User: The target is a DUF4404 family protein from Gammaproteobacteria, possibly just one domain of it: MSEDKLRQELERLKEEAAKLPSDDAAGRARLDEVIKRVESKLAEDQDDDDEGLFDQLQESVSHFEAEHPRATAILNDIMVTLSNMGI

The starting binder is a nanobody: QVQLQESGGGLVAAGGSLRLSCAASGNVDSIILTGWYRQAPGKERELVASIDNDGSIKYADSVKGRFTISRDNAKNTVYLAMASLKPEDTAVYYCAATALEPSSSGTGLLLLKRYWGQGTQVTVSS

The two are predicted to dock like this:
């Protein structure tokens, strides 16, 4: 199911966030914010504002694509899964 | 870059029908998914229907059996045929296309980008 796939992708993203260098606070903050918003969506919170979640992910990808190909790939996977969920 | 133009909206009586069109131009070969969304006053935008490159189709529960999405590849146009329209279908309808585009950083990665049309108003009178 799309929710199970999203949970797996989110777990992979958390693992990649933990691998960021300790001096990359901006990168960690970006991934933490994405993780928080995706987790909120998974909690089936119908009142959660998902407007702009896809755009936020797209923006995060542009920050990571040159130096963090694994994080970039996971973010793309999450964006595909969210699109399939109608987001 | 992809550009989307919706057309076909208007005023129709309840029980009536409309057909929306979404014409794509620009780098249309990069598109992997096209969908129709709608936003009613005071509500969040919601997915109505989508069609991907493989022809897989999804519908919102609220429109199943009444709306049909289809694609004409020769015209690069996606359609939403709306039948048995209800006043609650009143909204601005937006076309969105998701494309896979090469990264500008030269890494060889393909990145997802979403493009939106300007919207077309559908009003269903009781």
């Amino acid at each position: 199911m799309s929710e199970d796939k999203l949970r797996q992708e989110l777990e992979r993203l958390k693992e990649e966030a933990a691998k960021l260098p300790s001096d990359d606070a901006a990168g960690r903050a970006r991934l933490d914010e994405v993780i928080k918003r995706v987790e909120s969506k998974l909690a089936e919170d119908q009142d959660d504002d998902d407007e702009g979640l896809f755009d936020q992910l797209q923006e995060s990808v542009s920050h990571f694509e040159a130096e963090h190909p694994r994080a970039t790939a996971i973010l793309n996977d999450i964006m595909v899964t969210l699109s399939n969920m109608g987001i | 870059q992809v550009q989307l133009q919706e057309s076909g909206g208007g005023l129709v009586a309840a029980g009536g029908s409309l057909r929306l069109s979404c014409a794509a131009s620009g780098n249309v070969d990069s598109i992997i998914l096209t969908g129709w969304y709608r936003q009613a006053p005071g509500k969040e935008r919601e997915l109505v229907a989508s069609i991907d490159n493989d022809g897989s189709i999804k519908y919102a529960d609220s429109v199943k059996g009444r709306f049909t999405i289809s694609r004409d590849n020769a015209k690069n146009t996606v359609y939403l045929a709306m039948a048995s329209l209800k006043p609650e279908d009143t909204a601005v309808y937006y076309c969105a296309a998701t494309a896979l585009e090469p990264s500008s950083s030269g890494t060889g990665l393909l990145l997802l980008k979403r493009y939106w049309g300007q919207g077309t108003q559908v009003t269903v009178s009781s």

Where do they meet?

Advisor: Numbering each chain sequentially, the binder's CDR3 loop lies along a helical face of the target that includes Phe54, Gln58, Val61, Glu65, Thr72, Asn76, Met79 and Val80. Its framework and CDR2 reach the target's Glu51, Asn84 and Gly86. All structures and binding effects here are computed, not measured, and could be mistaken.

User: True or false: with Ser105 to Gly and Leu112 to Asp, the binder no longer binds as well as the starting design.

Advisor: True, it is predicted to bind less well. Ser105 hydrogen-bonds to the target's Glu65, and Leu112 rests against its Met79 and Val80, but the variant cannot be placed reliably. Losing a hydroxyl or putting charge on a hydrophobic patch could each be responsible.

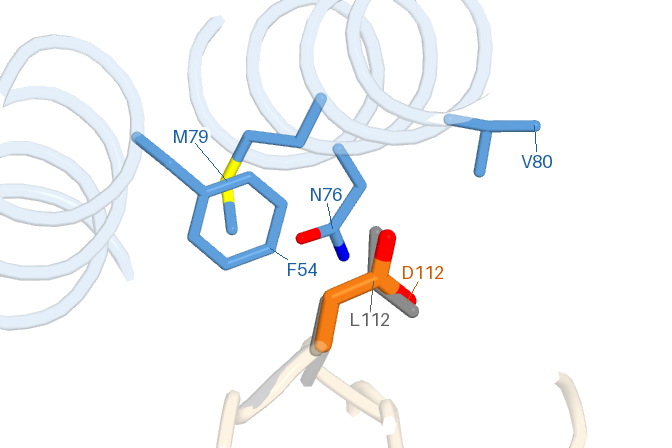
Leu112 to Asp, overlaid on the earlier pose near Phe54, Asn76, Met79 and Val80, with the old side chain gray, the new one orange and target residues blue. In every panel, a dashed line is a polar contact in that particular model; the discussion ignores those that don't recur across predictions.

User: Is the Leu109 to Tyr variant a stronger binder?

Advisor: No, it is modelled as weaker. This CDR3 leucine touches the target's Thr72, and with tyrosine no dependable pose emerges. A rigid, bulky ring may fit poorly there.

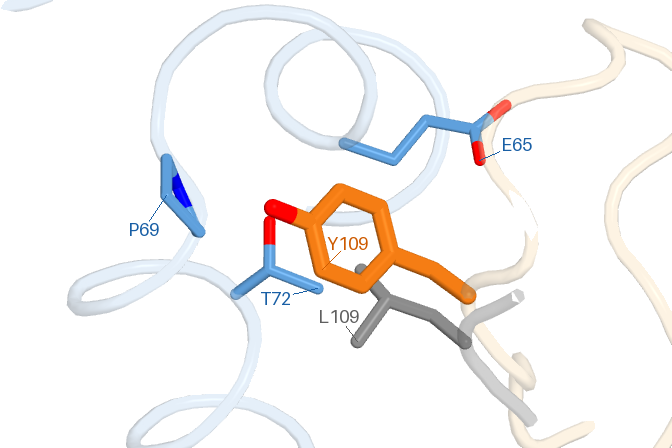
Leu109 to Tyr, with target Glu65, Pro69 and Thr72.

User: Do Ile57 to Thr and Leu109 to Met give better affinity?

Advisor: Yes, better predicted affinity, and both carry forward. Met109 lies against the target's Ala73 instead of Thr72, which the binder's Leu111 picks up, while Ser104 gains hydrogen bonds to the target's Glu65. Flexible methionine may let the loop settle. Position 57, in CDR2, has no lasting contact either way, though its contribution cannot be excluded.

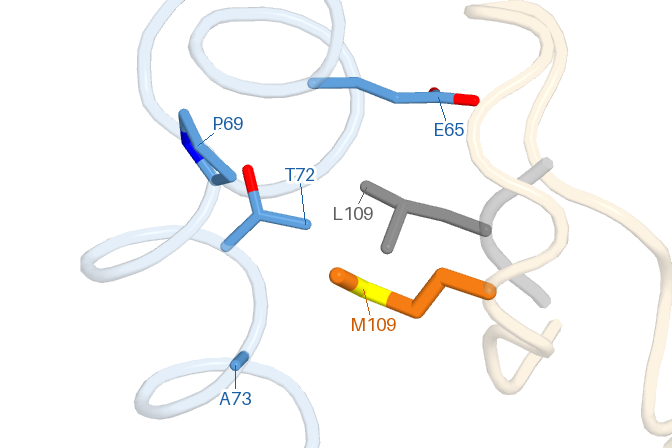
Leu109 to Met, with target Glu65, Pro69, Thr72 and Ala73.

User: Does Arg114 to Met hurt binding?

Advisor: Yes, predicted binding suffers greatly. This CDR3 arginine leans on the target's Phe54 and hydrogen-bonds to the backbone of its Ile87, while its own backbone bonds to Gln58. The variant has no trustworthy pose, perhaps because methionine offers length without arginine's hydrogen-bonding tip.

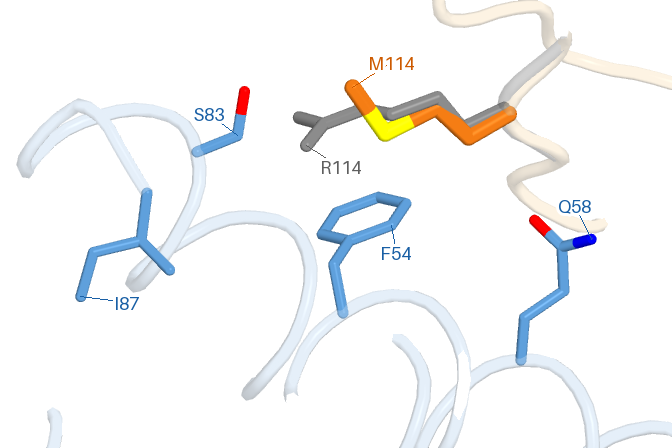
Arg114 to Met, overlaid on the earlier pose near target Phe54, Gln58, Ser83 and Ile87.

User: True or false: with Leu110 to Arg and Arg114 to Pro, the binder falls short of the best design so far.

Advisor: True, it is expected to bind far less well, and its placement is uncertain. Leu110 normally bonds through its backbone to the target's Asn76. Proline removes Arg114's side chain and backbone NH, which could be enough, but the two effects are not separated.

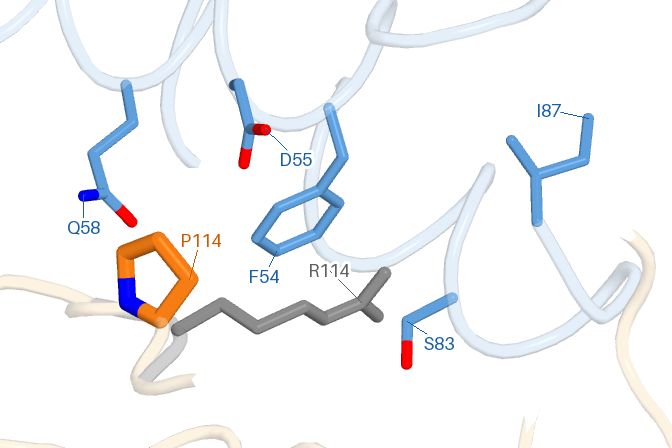
Arg114 to Pro, overlaid on the earlier pose near target Phe54, Gln58 and Ile87.

User: Is the Arg114 to Phe variant a stronger binder?

Advisor: No, it is predicted to be much weaker, with no reliable pose. A ring could in principle stack on the target's Phe54, but it cannot replace the hydrogen bond to Ile87.

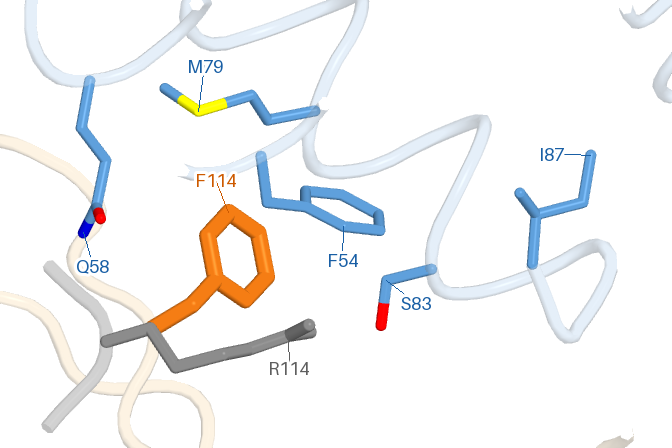
Arg114 to Phe, with target Phe54, Gln58, Met79 and Ile87.

User: Does Thr98 to Asp give better affinity than the best design so far?

Advisor: Yes, computed affinity improves, and Asp98 stays. The threonine, early in CDR3, only grazes the target's Phe54, whereas aspartate hydrogen-bonds to its Ser83. Pairing a carboxylate with that hydroxyl apparently outweighs a lost bond between the binder's Trp116 and the target's Asp55.

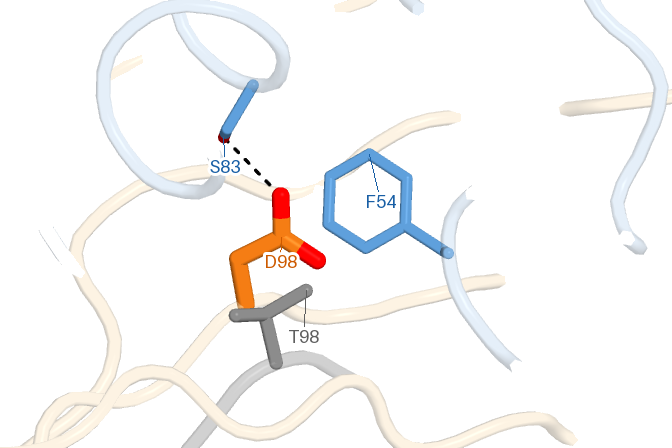
Thr98 to Asp, with target Phe54 and Ser83.

User: Do Lys113 to His and Arg114 to Trp hurt binding?

Advisor: Yes, severely in the prediction, which finds no convincing pose. Lys113 only brushes the target's Gln58, while Arg114 holds its Phe54 and Ile87. That makes the arginine's loss the likelier cause, although histidine may contribute.

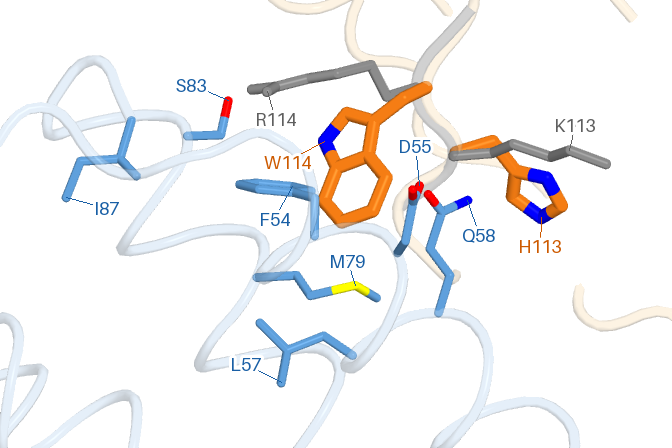
Lys113 to His and Arg114 to Trp, overlaid on the earlier pose near target Phe54, Gln58 and Ile87.

User: True or false: with Asp98 now present, Arg114 to Met binds less well than the best design so far.

Advisor: True, predicted binding is far poorer, again without a settled pose. Asp98 does not appear to compensate for arginine's contacts with the target's Phe54 and Ile87.

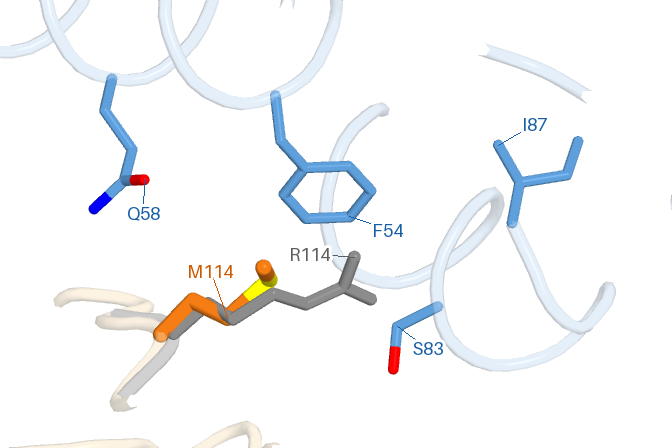
Arg114 to Met, overlaid on the earlier design's pose beside target Phe54, Gln58, Ser83 and Ile87.

User: Is the Leu111 to Ser variant a stronger binder?

Advisor: No, it is expected to be much weaker. This CDR3 leucine nestles against the target's Val61, Glu65 and Asn76, and the variant cannot be positioned with confidence. Small, polar serine probably leaves that surface unfilled.

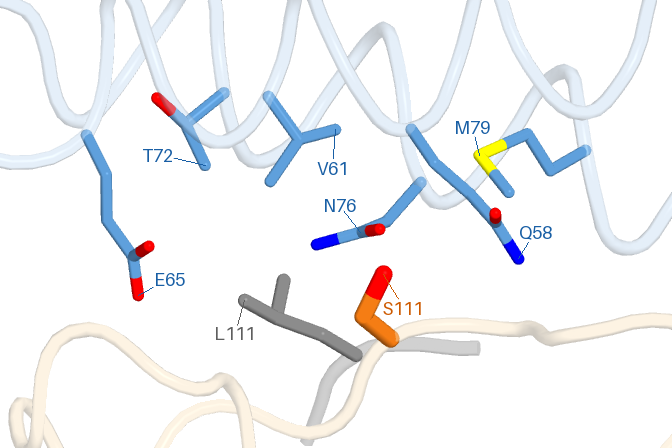
Leu111 to Ser, with target Val61, Glu65, Thr72 and Asn76.

User: Do Ser104 to Asp and Leu111 to Val give better affinity?

Advisor: No, poorer predicted affinity. Asp104 loses serine's hydrogen bonds to the target's Glu65, plausibly through charge repulsion, although the binder's Ser105 and Thr107 gain bonds to it. The shorter Val111 keeps only the target's Val61 among leucine's partners. Either loss could matter.

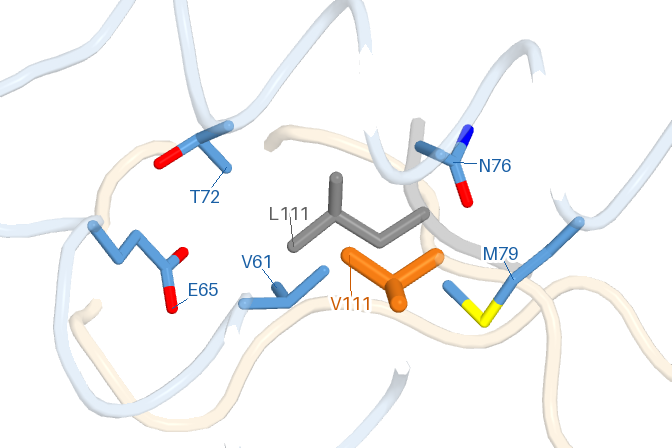
Leu111 to Val, with target Val61, Glu65 and Asn76.

User: Do Ser103 to Val and Lys113 to Tyr hurt binding?

Advisor: Yes, modelled binding drops sharply. Val103 touches the target's Glu65 but lacks serine's hydroxyl to bond with it. The binder's Ser104 also loses Glu65, and Met109 leaves the target's Ala73. Tyr113 skims Gln58 just as lysine does, so suspicion falls on valine, without proof.

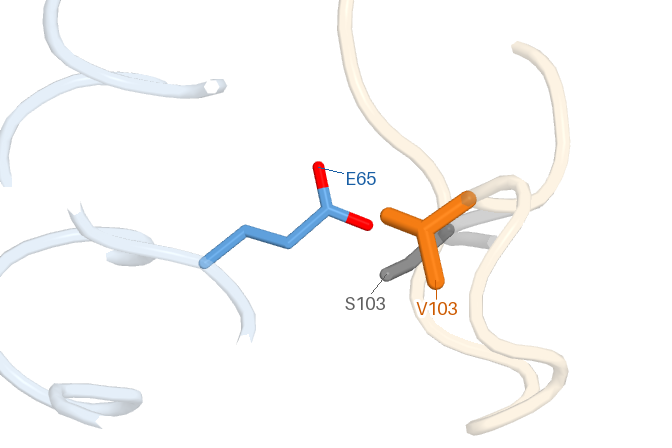
Ser103 to Val, with target Glu65.

User: True or false: with Leu100 to Phe, the binder no longer matches the best design so far.

Advisor: False; it is predicted to bind better, so Phe100 is kept. Leucine at this CDR3 position makes no lasting contact, while phenylalanine reaches the target's Val80. The larger ring probably covers hydrophobic surface that leucine misses.

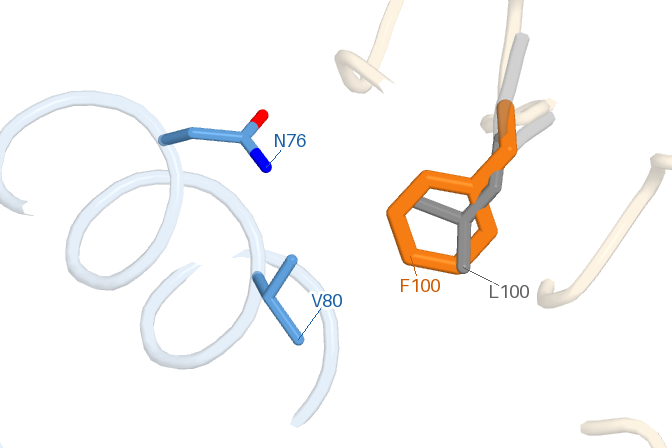
Leu100 to Phe, with target Asn76 and Val80.

User: Is the variant with Lys58 to Leu and Ser105 to Lys a stronger binder?

Advisor: No, it is computed to be far weaker. In CDR2, Lys58 rests on the target's Met85, whereas leucine only grazes Met85 and Gly86. Lys105 still touches the target's Glu65 but trades the backbone bond to it for a bond to Ser62's backbone. The binder's Ser104 loses Glu65 as Thr107 gains it. Despite the opposite charges, no salt bridge appears, though neither substitution can be blamed alone.

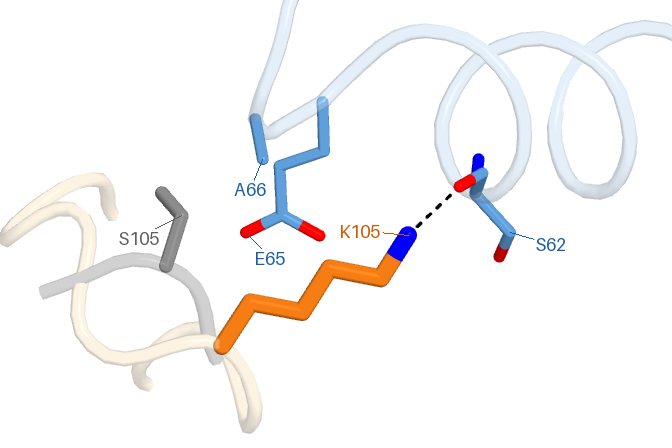
Ser105 to Lys, with target Ser62, Glu65 and Ala66.

User: Do Leu33 to His and Asp52 to Thr give better affinity?

Advisor: Yes, better expected affinity, and both are retained. In CDR1, Leu33 hardly reaches the target's Ser83, while histidine sits against Ser83 and Gly86. In CDR2, Thr52 meets the target's Asn84, where aspartate has no stable contact.

The binder's Ser50 gains a hydrogen bond to Gly86's backbone, and Asp98 settles against Phe54 and Ser83, though Leu47 leaves Gly86 and Lys58 leaves Met85. Both new side chains seem suited to this polar end of the target, and the credit belongs to the pair.

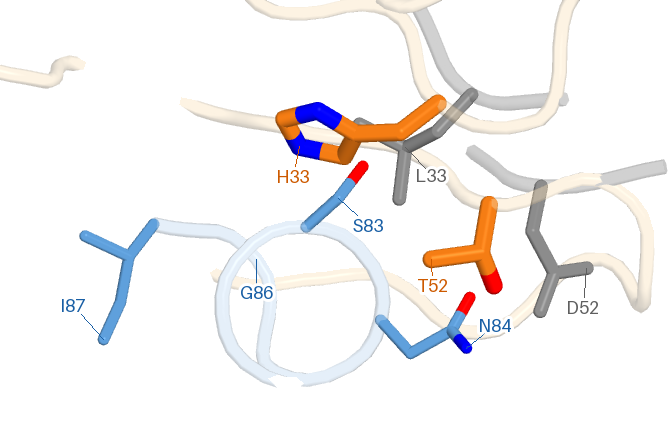
Leu33 to His and Asp52 to Thr, with target Ser83, Asn84, Gly86 and Ile87.

User: Does Phe100 to Arg hurt binding?

Advisor: Yes, predicted binding weakens. Arginine gives up the contact with the target's Val80, and the binder's Asp98 comes away from Phe54. Size alone seems insufficient here, since Val80 offers a charged group nothing to pair with.

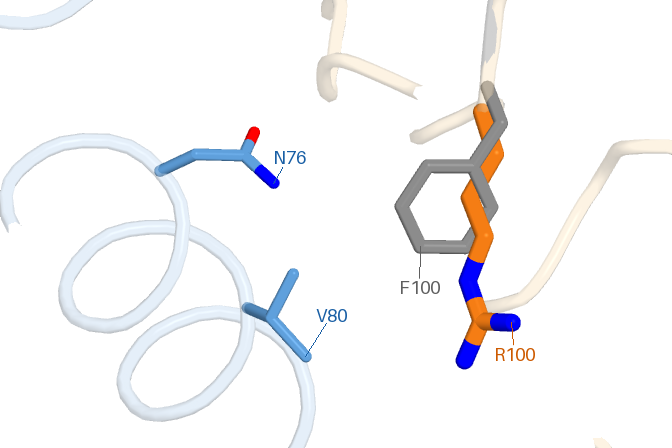
Phe100 to Arg, with target Asn76 and Val80.

User: True or false: with Ser104 to Arg and Arg114 to Gln, the binder binds less well than the best design so far.

Advisor: True, far less well by prediction. Neither new residue keeps a lasting contact, so Ser104's bonds to the target's Glu65 go, along with Arg114's hold on Phe54, Gln58 and Ile87. The binder's Tyr37, Glu44 and Ser50 also lose the target's Ile87, Glu51 and Gly86, respectively. The disruption is broad and could stem from either substitution.

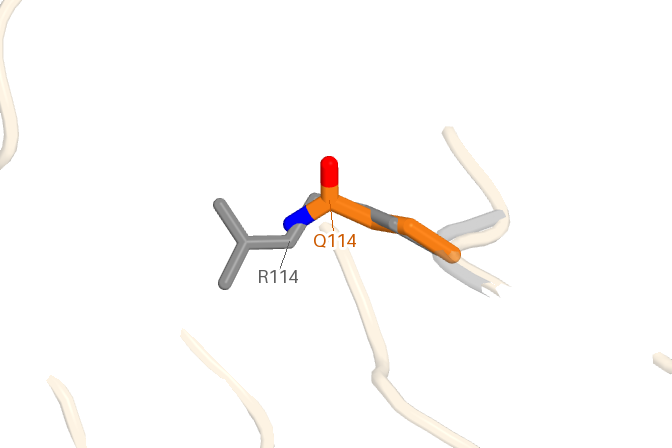
Arg114 to Gln, with the old binder overlaid on the new pose and no target residue near enough to draw.

User: Is the Lys113 to Arg variant a stronger binder?

Advisor: No, it is predicted to bind about as well, and lysine stays. Both long, positive side chains merely brush the target's Gln58, so the interface hardly changes.

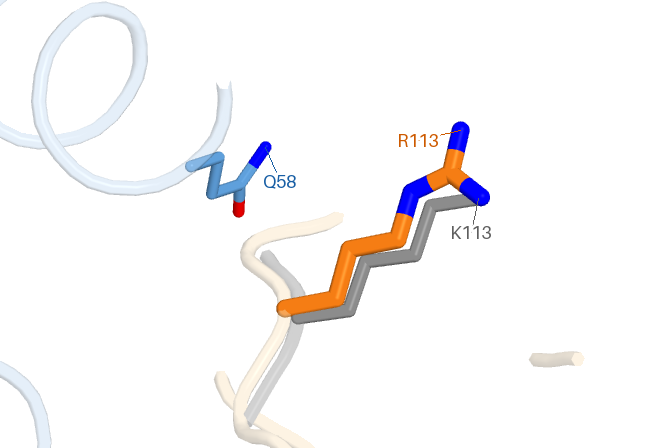
Lys113 to Arg, with target Gln58.

User: Which design is best overall?

Advisor: The one combining Leu33 to His, Asp52 to Thr, Ile57 to Thr, Thr98 to Asp, Leu100 to Phe and Leu109 to Met. It is predicted to bind far better than the start, with a confidently modelled interface: QVQLQESGGGLVAAGGSLRLSCAASGNVDSIIHTGWYRQAPGKERELVASITNDGSTKYADSVKGRFTISRDNAKNTVYLAMASLKPEDTAVYYCAADAFEPSSSGTGMLLLKRYWGQGTQVTVSS

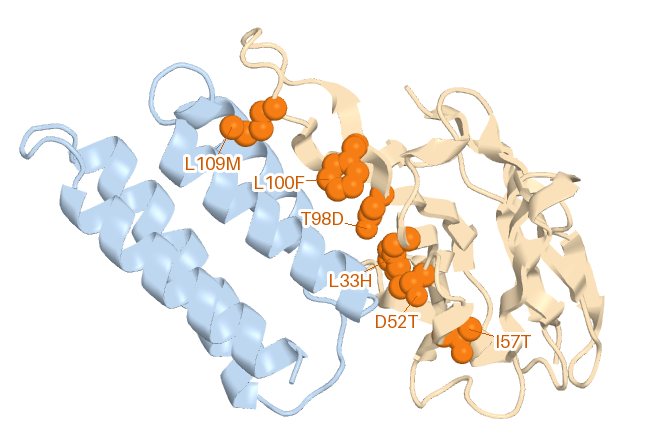
The whole final complex, with the target pale blue, the binder pale orange and side chains that differ from the start as orange spheres.

User: What does this target want from a binder?

Advisor: The predictions favor a CDR3 combining hydrophobic contact with well-placed hydrogen bonds. Arg114 links the target's Phe54, Gln58 and Ile87, and every variant replacing it fares far worse. Leu111 fills the surface by the target's Val61, Leu112 covers Phe54, Met79 and Val80, and aromatic Phe100 adds to the cover on Val80. The backbones of binder residues 110 and 112 bond to the target's Asn76.

They also favor serines at 103 to 105 around the target's Glu65, flexible Met109 beside Ala73, and Asp98 bonding to Ser83. His33 and Thr52 together suit the target's Ser83, Asn84 and Gly86.

They argue against shrinking Leu111, putting tyrosine at 109 or placing arginine at 100. Replacing those serines or putting charge at 112 also looks unfavorable, though that evidence comes only from paired substitutions.